Interviewer: The target is a DUF4189 domain-containing protein from Nocardia.

Its sequence is: MSFTGKAGVAVAALGLAAGSIFGAGTANAQSLHGAIAFSEENWTYESSFDWPSFEEAKDRALTRCGYDDCEVMVSWANGCGALVWNDQGWVAAASGPNRSEAVRKAIDKLSQGVPVAQLANFGSSDLSGTKVVEVVCTSNAN

The starting minibinder is: GVRYVNGLWEFEAKYGDDFVVVYESDDRYYAFATNSYLLSFSSLKEALEYFEEQYRKGNLEPAGRIAYFELKEYYESQ

In silico complex, binder last:
């Protein structure tokens, strides 16, 4: 039995395969929530997962982050959150049903901050210098 | 293991709280792990060659070693 309301550690017990029927008995269970908070001034992040509500997940992430300027970058239910940044100091976060979707969406948000001329020079497939900083999933993520 | 999400190929290996993901997008393959740079490859073969080199150098943590051997087995079964 995993603890409810964990912080800072991804638990991916259910993300084994697409189309899996594992966890079918939990499909209608209470939602599990996560959040990622980030402090730009301190360049620090913290996360939370498996909380019973958005508010609890957000409060936990902010408390762990611990600075006045900590802000929730993303919060989600029944899935994964990702935090990414690049060489230029741009930071973005997003969520999705699994790790790859969360990361893909976060990278898309990161690209939205880049001027159109730079995107043309780098090409849509050149993501060099992008770091996947954190990926956190609720225990019922696929 | 290997799966398809919305028709796109992806792979995930785990060891404890650590993971390695390789996913297909826009006719390329991307790989990431906890606190890693996003890597980009033109083919699954190229990705496997990267993992093999890192394995031979002793640079892979357990999740990465699992990823290497599983991807190698998958690729060789094609």
């Amino acid at each position: 039995m995993s603890f409810t309301g964990k912080a800072g550690v991804a638990v991916a017990a259910l993300g084994l395969a697409a189309g899996s029927i594992f966890g079918a008995g939990t499909a209608n269970a209470q939602s599990l929530h996560g959040a990622i908070a980030f402090s730009e001034e301190n360049w620090t992040y913290e996360s939370s997962f498996d909380w019973p509500s958005f508010e609890e997940a957000k409060d936990r992430a902010l408390t762990r982050c611990g600075y006045d300027d900590c802000e929730v970058m993303v919060s989600w239910a029944n899935g994964c959150g990702a935090l990414v940044w690049n060489d230029q100091g741009w930071v973005a976060a997003a969520s999705g049903p699994n790790r790859s979707e969360a990361v893909r969406k976060a990278i898309d948000k990161l690209s939205q901050g880049v001027p159109v001329a730079q995107l043309a020079n780098f090409g849509s497939s050149d993501l060099s210098g992008t770091k996947v900083v954190e990926v956190v999933c609720t225990s019922n993520a696929n | 293991g290997v799966r398809y999400v919305n028709g796109l190929w992806e792979f995930e290996a785990k060891y404890g709280d650590d993971f390695v993901v390789v996913y297909e997008s826009d006719d390329r393959y991307y790989a990431f792990a906890t606190n890693s740079y996003l890597l980009s490859f033109s083919s699954l073969k190229e990705a496997l060659e990267y993992f093999e080199e890192q394995y031979r150098k002793g640079n892979l943590e357990p999740a990465g070693r699992i990823a290497y051997f599983e991807l190698k087995e998958y690729y060789e079964s094609q």

Designer: All structures and binding changes here are computed predictions, not measurements.

Interviewer: Does the target get a stronger partner if the binder takes F to E at position 19, R to V at position 28 and F to I at position 32?

Designer: No, a far weaker one is predicted, with no reliable placement on the target. Originally, binder F19 and F32 both lie against target R99, and F32 also covers target S100, V103 and V132. Losing those rings is a plausible cause, though neither mutation is tested alone.

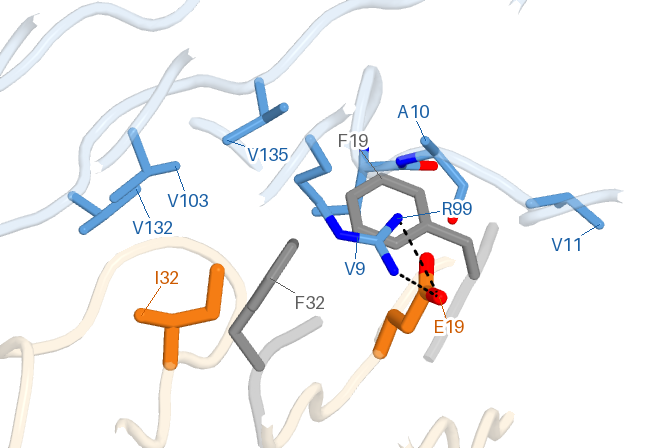
F to I at position 32 and F to E at position 19, old side chains gray and new ones orange, with target R99, V103, V132 and V135 in blue. These views use one predicted model apiece and draw its polar contacts as dashes; a bond that most other predictions lack is treated as absent in the text.

Interviewer: How is binding affected by K to R at position 14?

Designer: Hardly at all, by prediction. The binder shifts, but either side chain puts a positive charge beside target R99. The starting design remains the current lead.

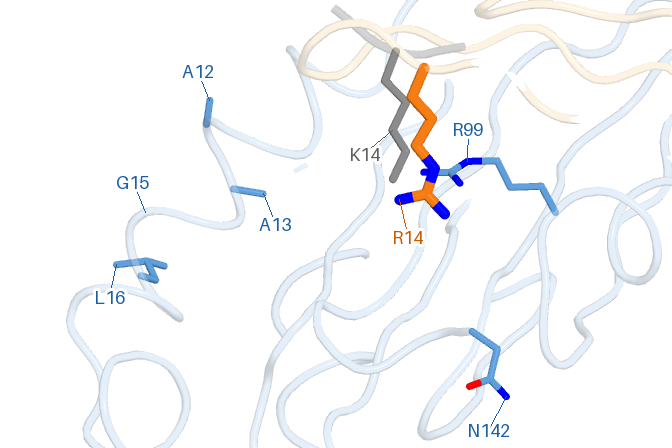
K to R at position 14, with target R99 and N142.

Interviewer: Is N to L at position 35 expected to enhance or reduce affinity?

Designer: It is expected to reduce it. Leucine keeps the backbone hydrogen bond to target V132 and leans on V133, but loses the hydrogen bond to target K131. That suggests the polar link is worth more than the added packing.

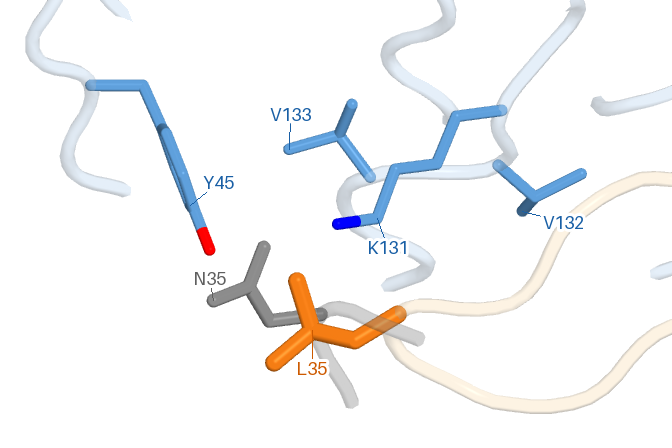
N to L at position 35, with target K131, V132 and V133.

Interviewer: Is complex formation favoured by E to W at position 12, K to E at position 14 and Y to E at position 23?

Designer: It is strongly disfavoured in the prediction, and no dependable arrangement emerges. The variant removes binder E12, which forms a salt bridge with target R99, and binder Y23, which rests on target S100 and R104. Either loss could matter.

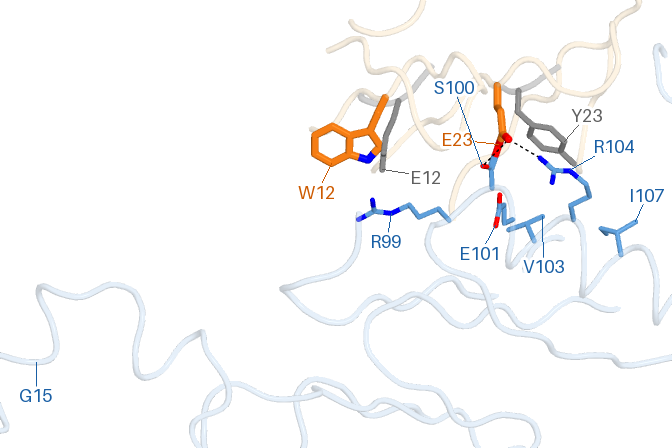
Y to E at position 23 and E to W at position 12, with target R99, S100 and R104.

Interviewer: Does a variant with R to E at position 28, L to V at position 38 and S to D at position 40 gain or lose affinity?

Designer: It loses predicted affinity. Valine keeps the backbone bond to target T130 but gives up leucine's hydrophobic contacts with target I107, L127 and V132. The other two positions make no lasting contact, so the shorter side chain is the likeliest cause.

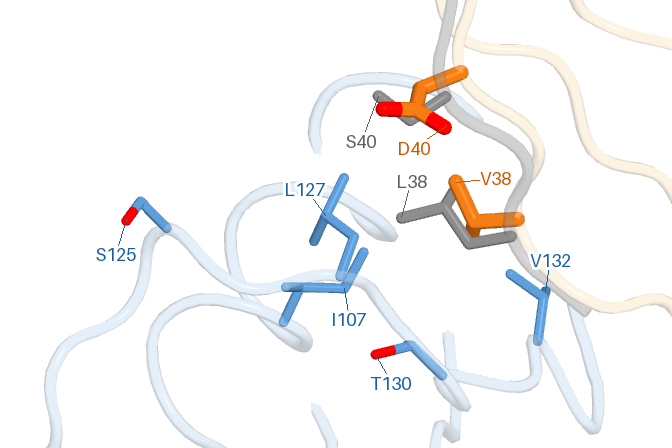
L to V at position 38 and S to D at position 40, with target I107, L127 and V132.

Interviewer: Does Y to F at position 37 give the target a stronger partner?

Designer: No, an equivalent one is predicted, so it is not kept. The ring still lies against target K131, and the hydroxyl and the contact with target G129 appear dispensable.

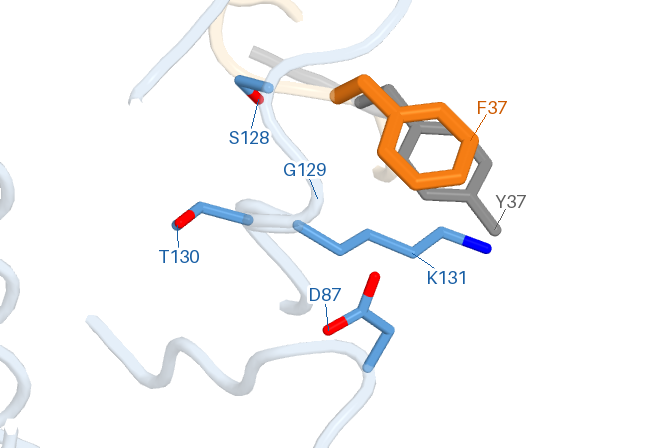
Y to F at position 37, with target G129 and K131.

Interviewer: How is binding affected by N to K at position 6, F to D at position 19 and Y to H at position 30?

Designer: Very negatively, in the prediction, which leaves the binder's placement uncertain. In the current lead, F19 covers target R99 and V135, and Y30 meets target L127. An acid may again be a poor substitute for the ring at 19, but the accompanying mutations cloud that reading.

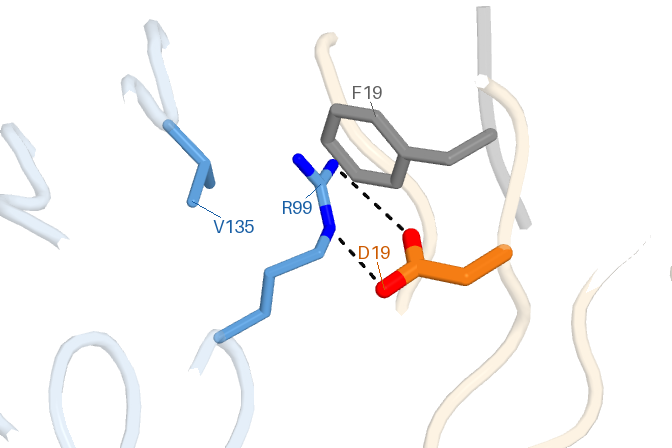
F to D at position 19, with target R99 and V135.

Interviewer: Should A to S at position 33, T to Q at position 34 and Y to N at position 37 enhance or reduce affinity?

Designer: They are expected to enhance it greatly, and this variant becomes the current lead. Binder T34 only grazes target V132, whereas the longer Q34 lies against target E134 and hydrogen-bonds to it and to the backbone of V135. Binder S33 and N37 make only faint contact. The binder also resettles, bringing its R3, V21 and E24 backbone to target N98, S100 and R104 respectively. Glutamine is a tempting explanation, but the gain belongs to the three mutations together.

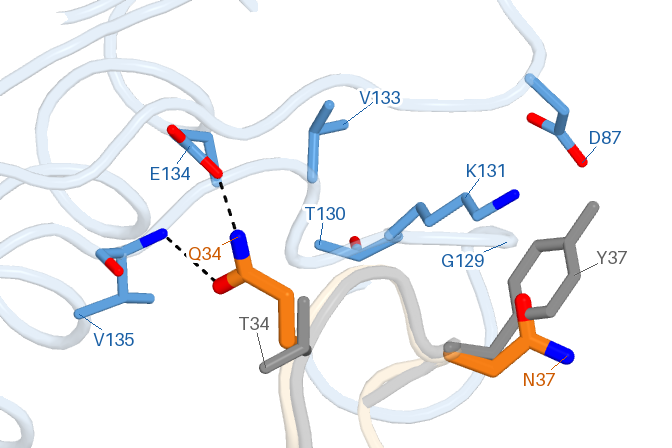
Y to N at position 37 and T to Q at position 34, with target K131, E134 and V135.

Interviewer: On that new lead, is complex formation favoured or disfavoured by L to V at position 38?

Designer: Disfavoured, as modelled. Valine touches target L127 and T130 but no longer reaches I107 or V132, and the binder shifts, losing contacts made by its R3 and V5. With the mutation now isolated, leucine's extra reach looks important.

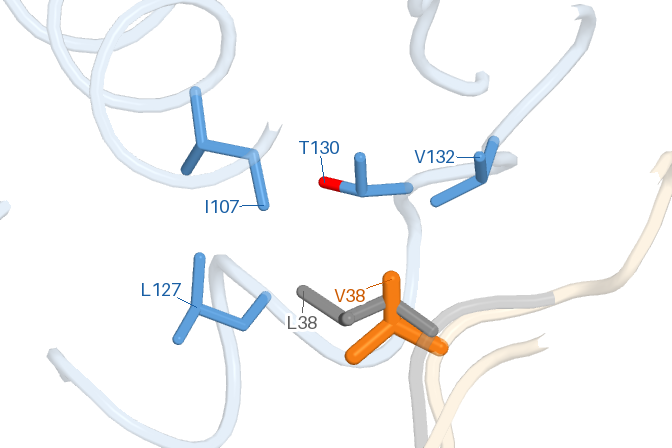
L to V at position 38, with target I107, L127, T130 and V132.

Interviewer: Is affinity gained or lost with R to G at position 3, K to I at position 14 and Y to E at position 23?

Designer: Much is predicted to be lost. Glycine drops arginine's contacts with target N98 and N142. Binder E23 forms a salt bridge with target R104, yet binder V21 comes away from target R99 and S100. Removing the positive charge at 14 does not rescue the combination.

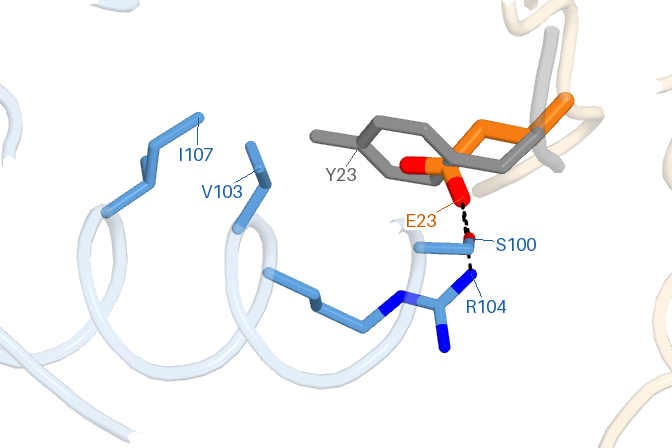
Y to E at position 23, with target S100 and R104.

Interviewer: Do E to S at position 12, N to W at position 37 and S to R at position 40 make a stronger partner?

Designer: No, a much weaker one, by prediction. Tryptophan spreads over target G129, T130 and K131, and arginine bonds to the backbone of target L119. These additions apparently cannot offset losing the salt bridge to target R99 and the contacts of binder R3.

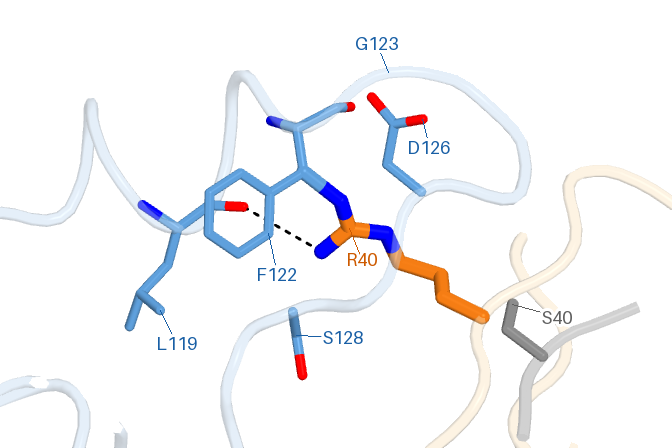
S to R at position 40, with target L119, F122 and D126.

Interviewer: How does binding respond to V to S at position 5, Q to E at position 34 and S to K at position 42?

Designer: Negatively, as computed. Binder E34 keeps the bond to the backbone of target V135, but sets a negative charge beside target E134 where glutamine offers a hydrogen bond. Repulsion is plausible, although binder S5 also trades packing against target E101 for a hydrogen bond.

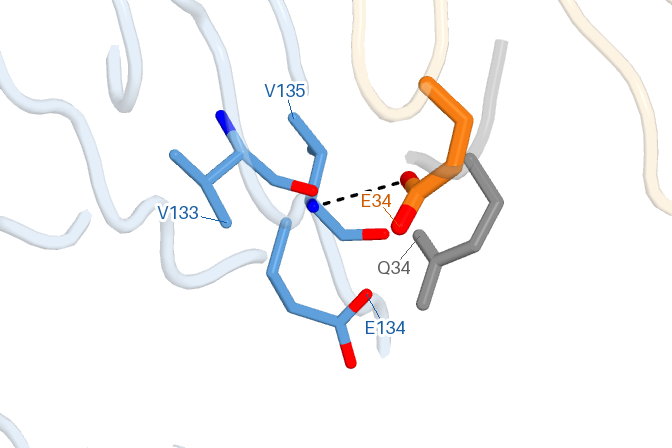
Q to E at position 34, with target E134 and V135.

Interviewer: Are E to H at position 10, S to N at position 33 and N to Q at position 35 expected to raise or lower affinity?

Designer: They are expected to lower it sharply. Binder H10 still bonds to target S100, but not N98. Binder Q35 reaches target Y45 while losing the bonds to K131 and V133. Asparagine's length may suit that strand better, though its share of the result is unknown.

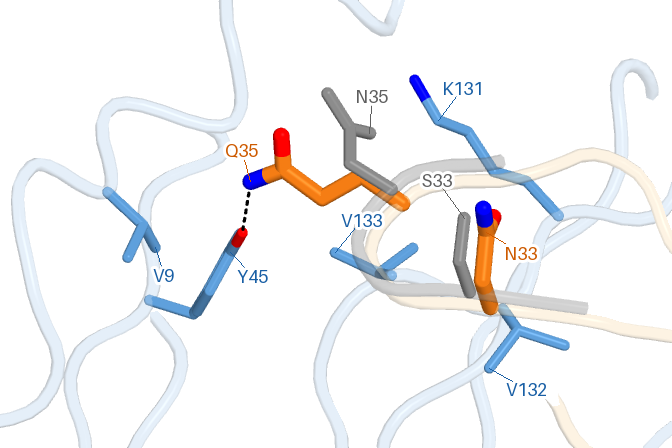
N to Q at position 35 and S to N at position 33, with target Y45, K131, V132 and V133.

Interviewer: Is complex formation favoured by Y to E at position 23 alone?

Designer: It is heavily disfavoured in the prediction. Glutamate gains a hydrogen bond to target S100 and a salt bridge with R104, but binder V21 and F32 lose their hold on target R99, and the binder's E24 backbone releases target R104. The ring seems to support surrounding packing in a way that a charge pair cannot.

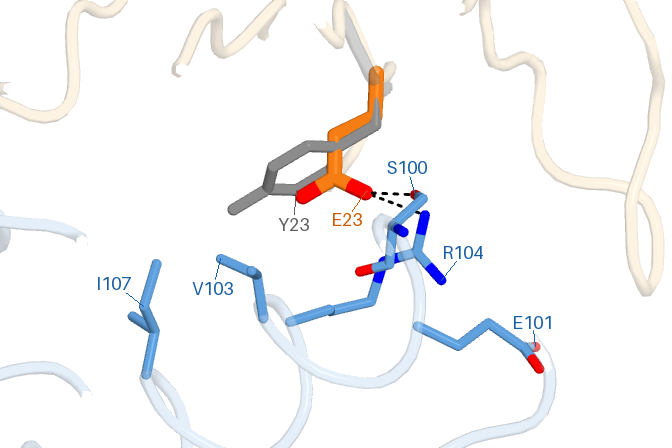
Y to E at position 23, with target S100, V103 and R104.

Interviewer: Does the variant with E to N at position 10 gain or lose affinity?

Designer: It gains predicted affinity and becomes the current lead. Asparagine keeps the hydrogen bond to target S100, while losing the packing there and the bond to target N98. The contacts do not explain the gain; shedding a negative charge at the interface might help.

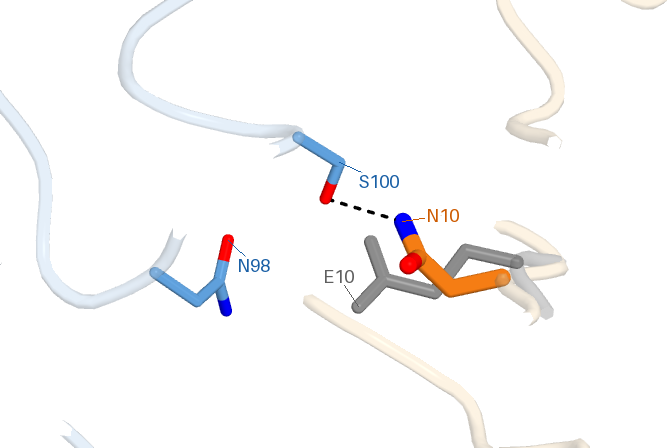
E to N at position 10, with target N98 and S100.

Interviewer: Does D to E at position 18 give a stronger partner than that lead?

Designer: No, the two are predicted to be about equal, and the mutation is not carried forward. Neither acid touches the target steadily, and a new contact between binder R28 and target S124 brings no evident benefit.

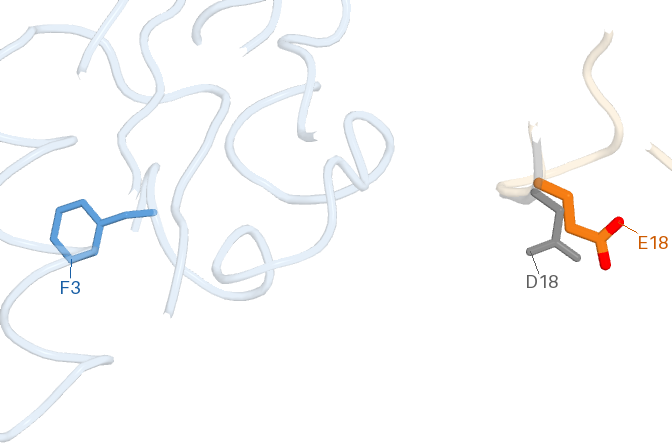
D to E at position 18, with target F3.

Interviewer: How is binding affected by E to Y at position 12, N to I at position 35 and L to K at position 60?

Designer: Predicted binding falls steeply, with no trustworthy arrangement to inspect. The side chains that link to target R99 and K131 are both replaced. Those losses are likelier causes than the change to binder L60, which has no regular contact.

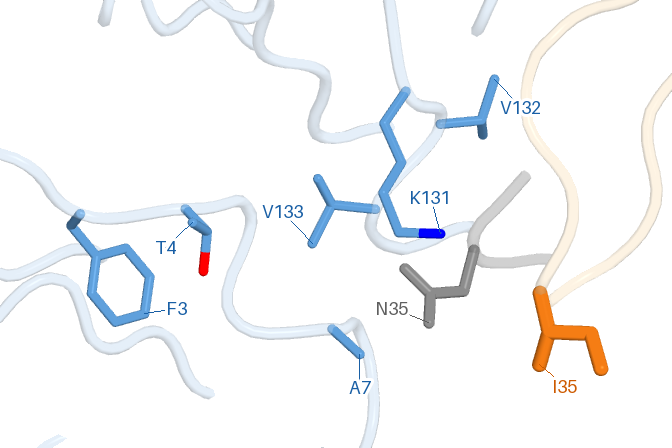
N to I at position 35, with target K131, V132 and V133.

Interviewer: Should E to V at position 12, F to Y at position 32 and S to T at position 36 enhance or reduce affinity?

Designer: A large reduction is expected. Valine cannot form the salt bridge with target R99, and tyrosine keeps target V103 and V132 but loses R99 and S100. Threonine preserves the backbone bond to target V132, so the trouble probably centres on R99.

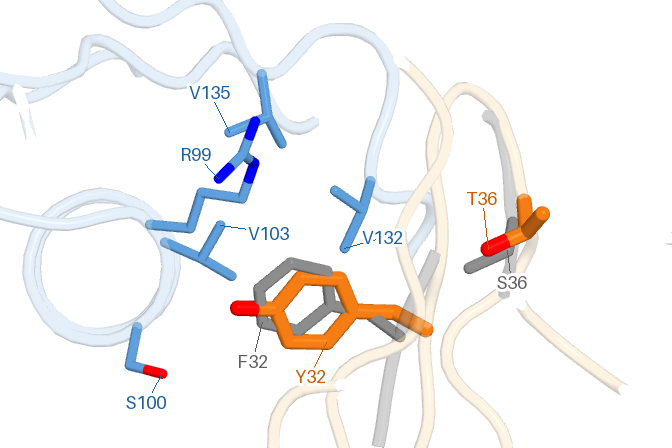
F to Y at position 32 and S to T at position 36, with target R99, S100, V103 and V132.

Interviewer: Is complex formation favoured by V to H at position 5, L to S at position 38 and E to H at position 61?

Designer: It is strongly disfavoured, as modelled. Binder H5 contacts target P97 and E101, but binder S38 retains only the backbone bond to target T130. The binder shifts, and its N10 loses target S100. This fits a need for hydrophobic bulk at 38, without isolating it.

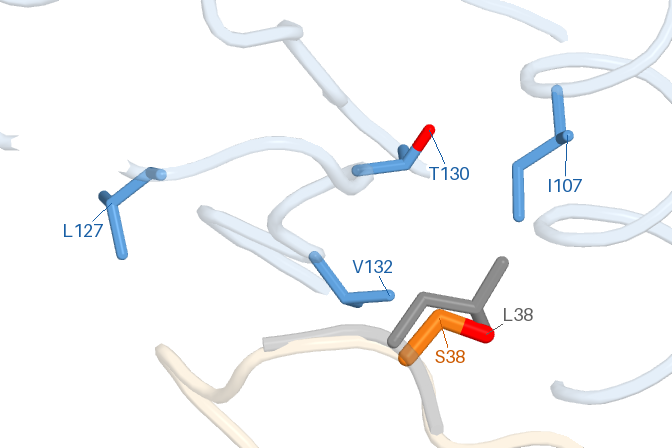
L to S at position 38, with target I107, T130 and V132.

Interviewer: Which design comes out best overall?

Designer: The one combining A to S at position 33, T to Q at position 34, Y to N at position 37 and E to N at position 10. It is predicted to bind far better than the start, with a confidently modelled interface.

Its sequence is: GVRYVNGLWNFEAKYGDDFVVVYESDDRYYAFSQNSNLLSFSSLKEALEYFEEQYRKGNLEPAGRIAYFELKEYYESQ

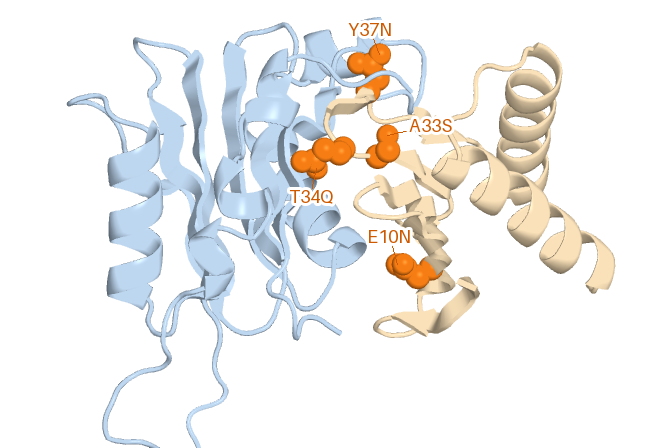
The whole final complex, with the target pale blue, the binder pale orange and side chains that differ from the start as orange spheres.

Interviewer: What does this target want from a binder?

Designer: Along the target helix, the predictions favour an acid at binder position 12 to pair with target R99, surrounded by the nonpolar binder residues F19, V21 and F32. They favour tyrosine at 23 against target S100 and R104, and neutral asparagine over glutamate at 10.

Along the target strand, they favour backbone pairing through binder positions 35, 36 and 38, with asparagine at 35 bonding to target K131 and leucine at 38 reaching target I107 and V132. Glutamine at 34 appears to suit target E134, in company with binder S33 and N37.

They argue against glutamate at 23, a shorter side chain at 38 and leucine at 35. Less directly, since those mutations come in groups, they discourage acids at 19 or 34 and replacing binder E12 or F32. A new salt bridge or hydrogen bond is unlikely to improve predicted binding if it costs the packing around target R99.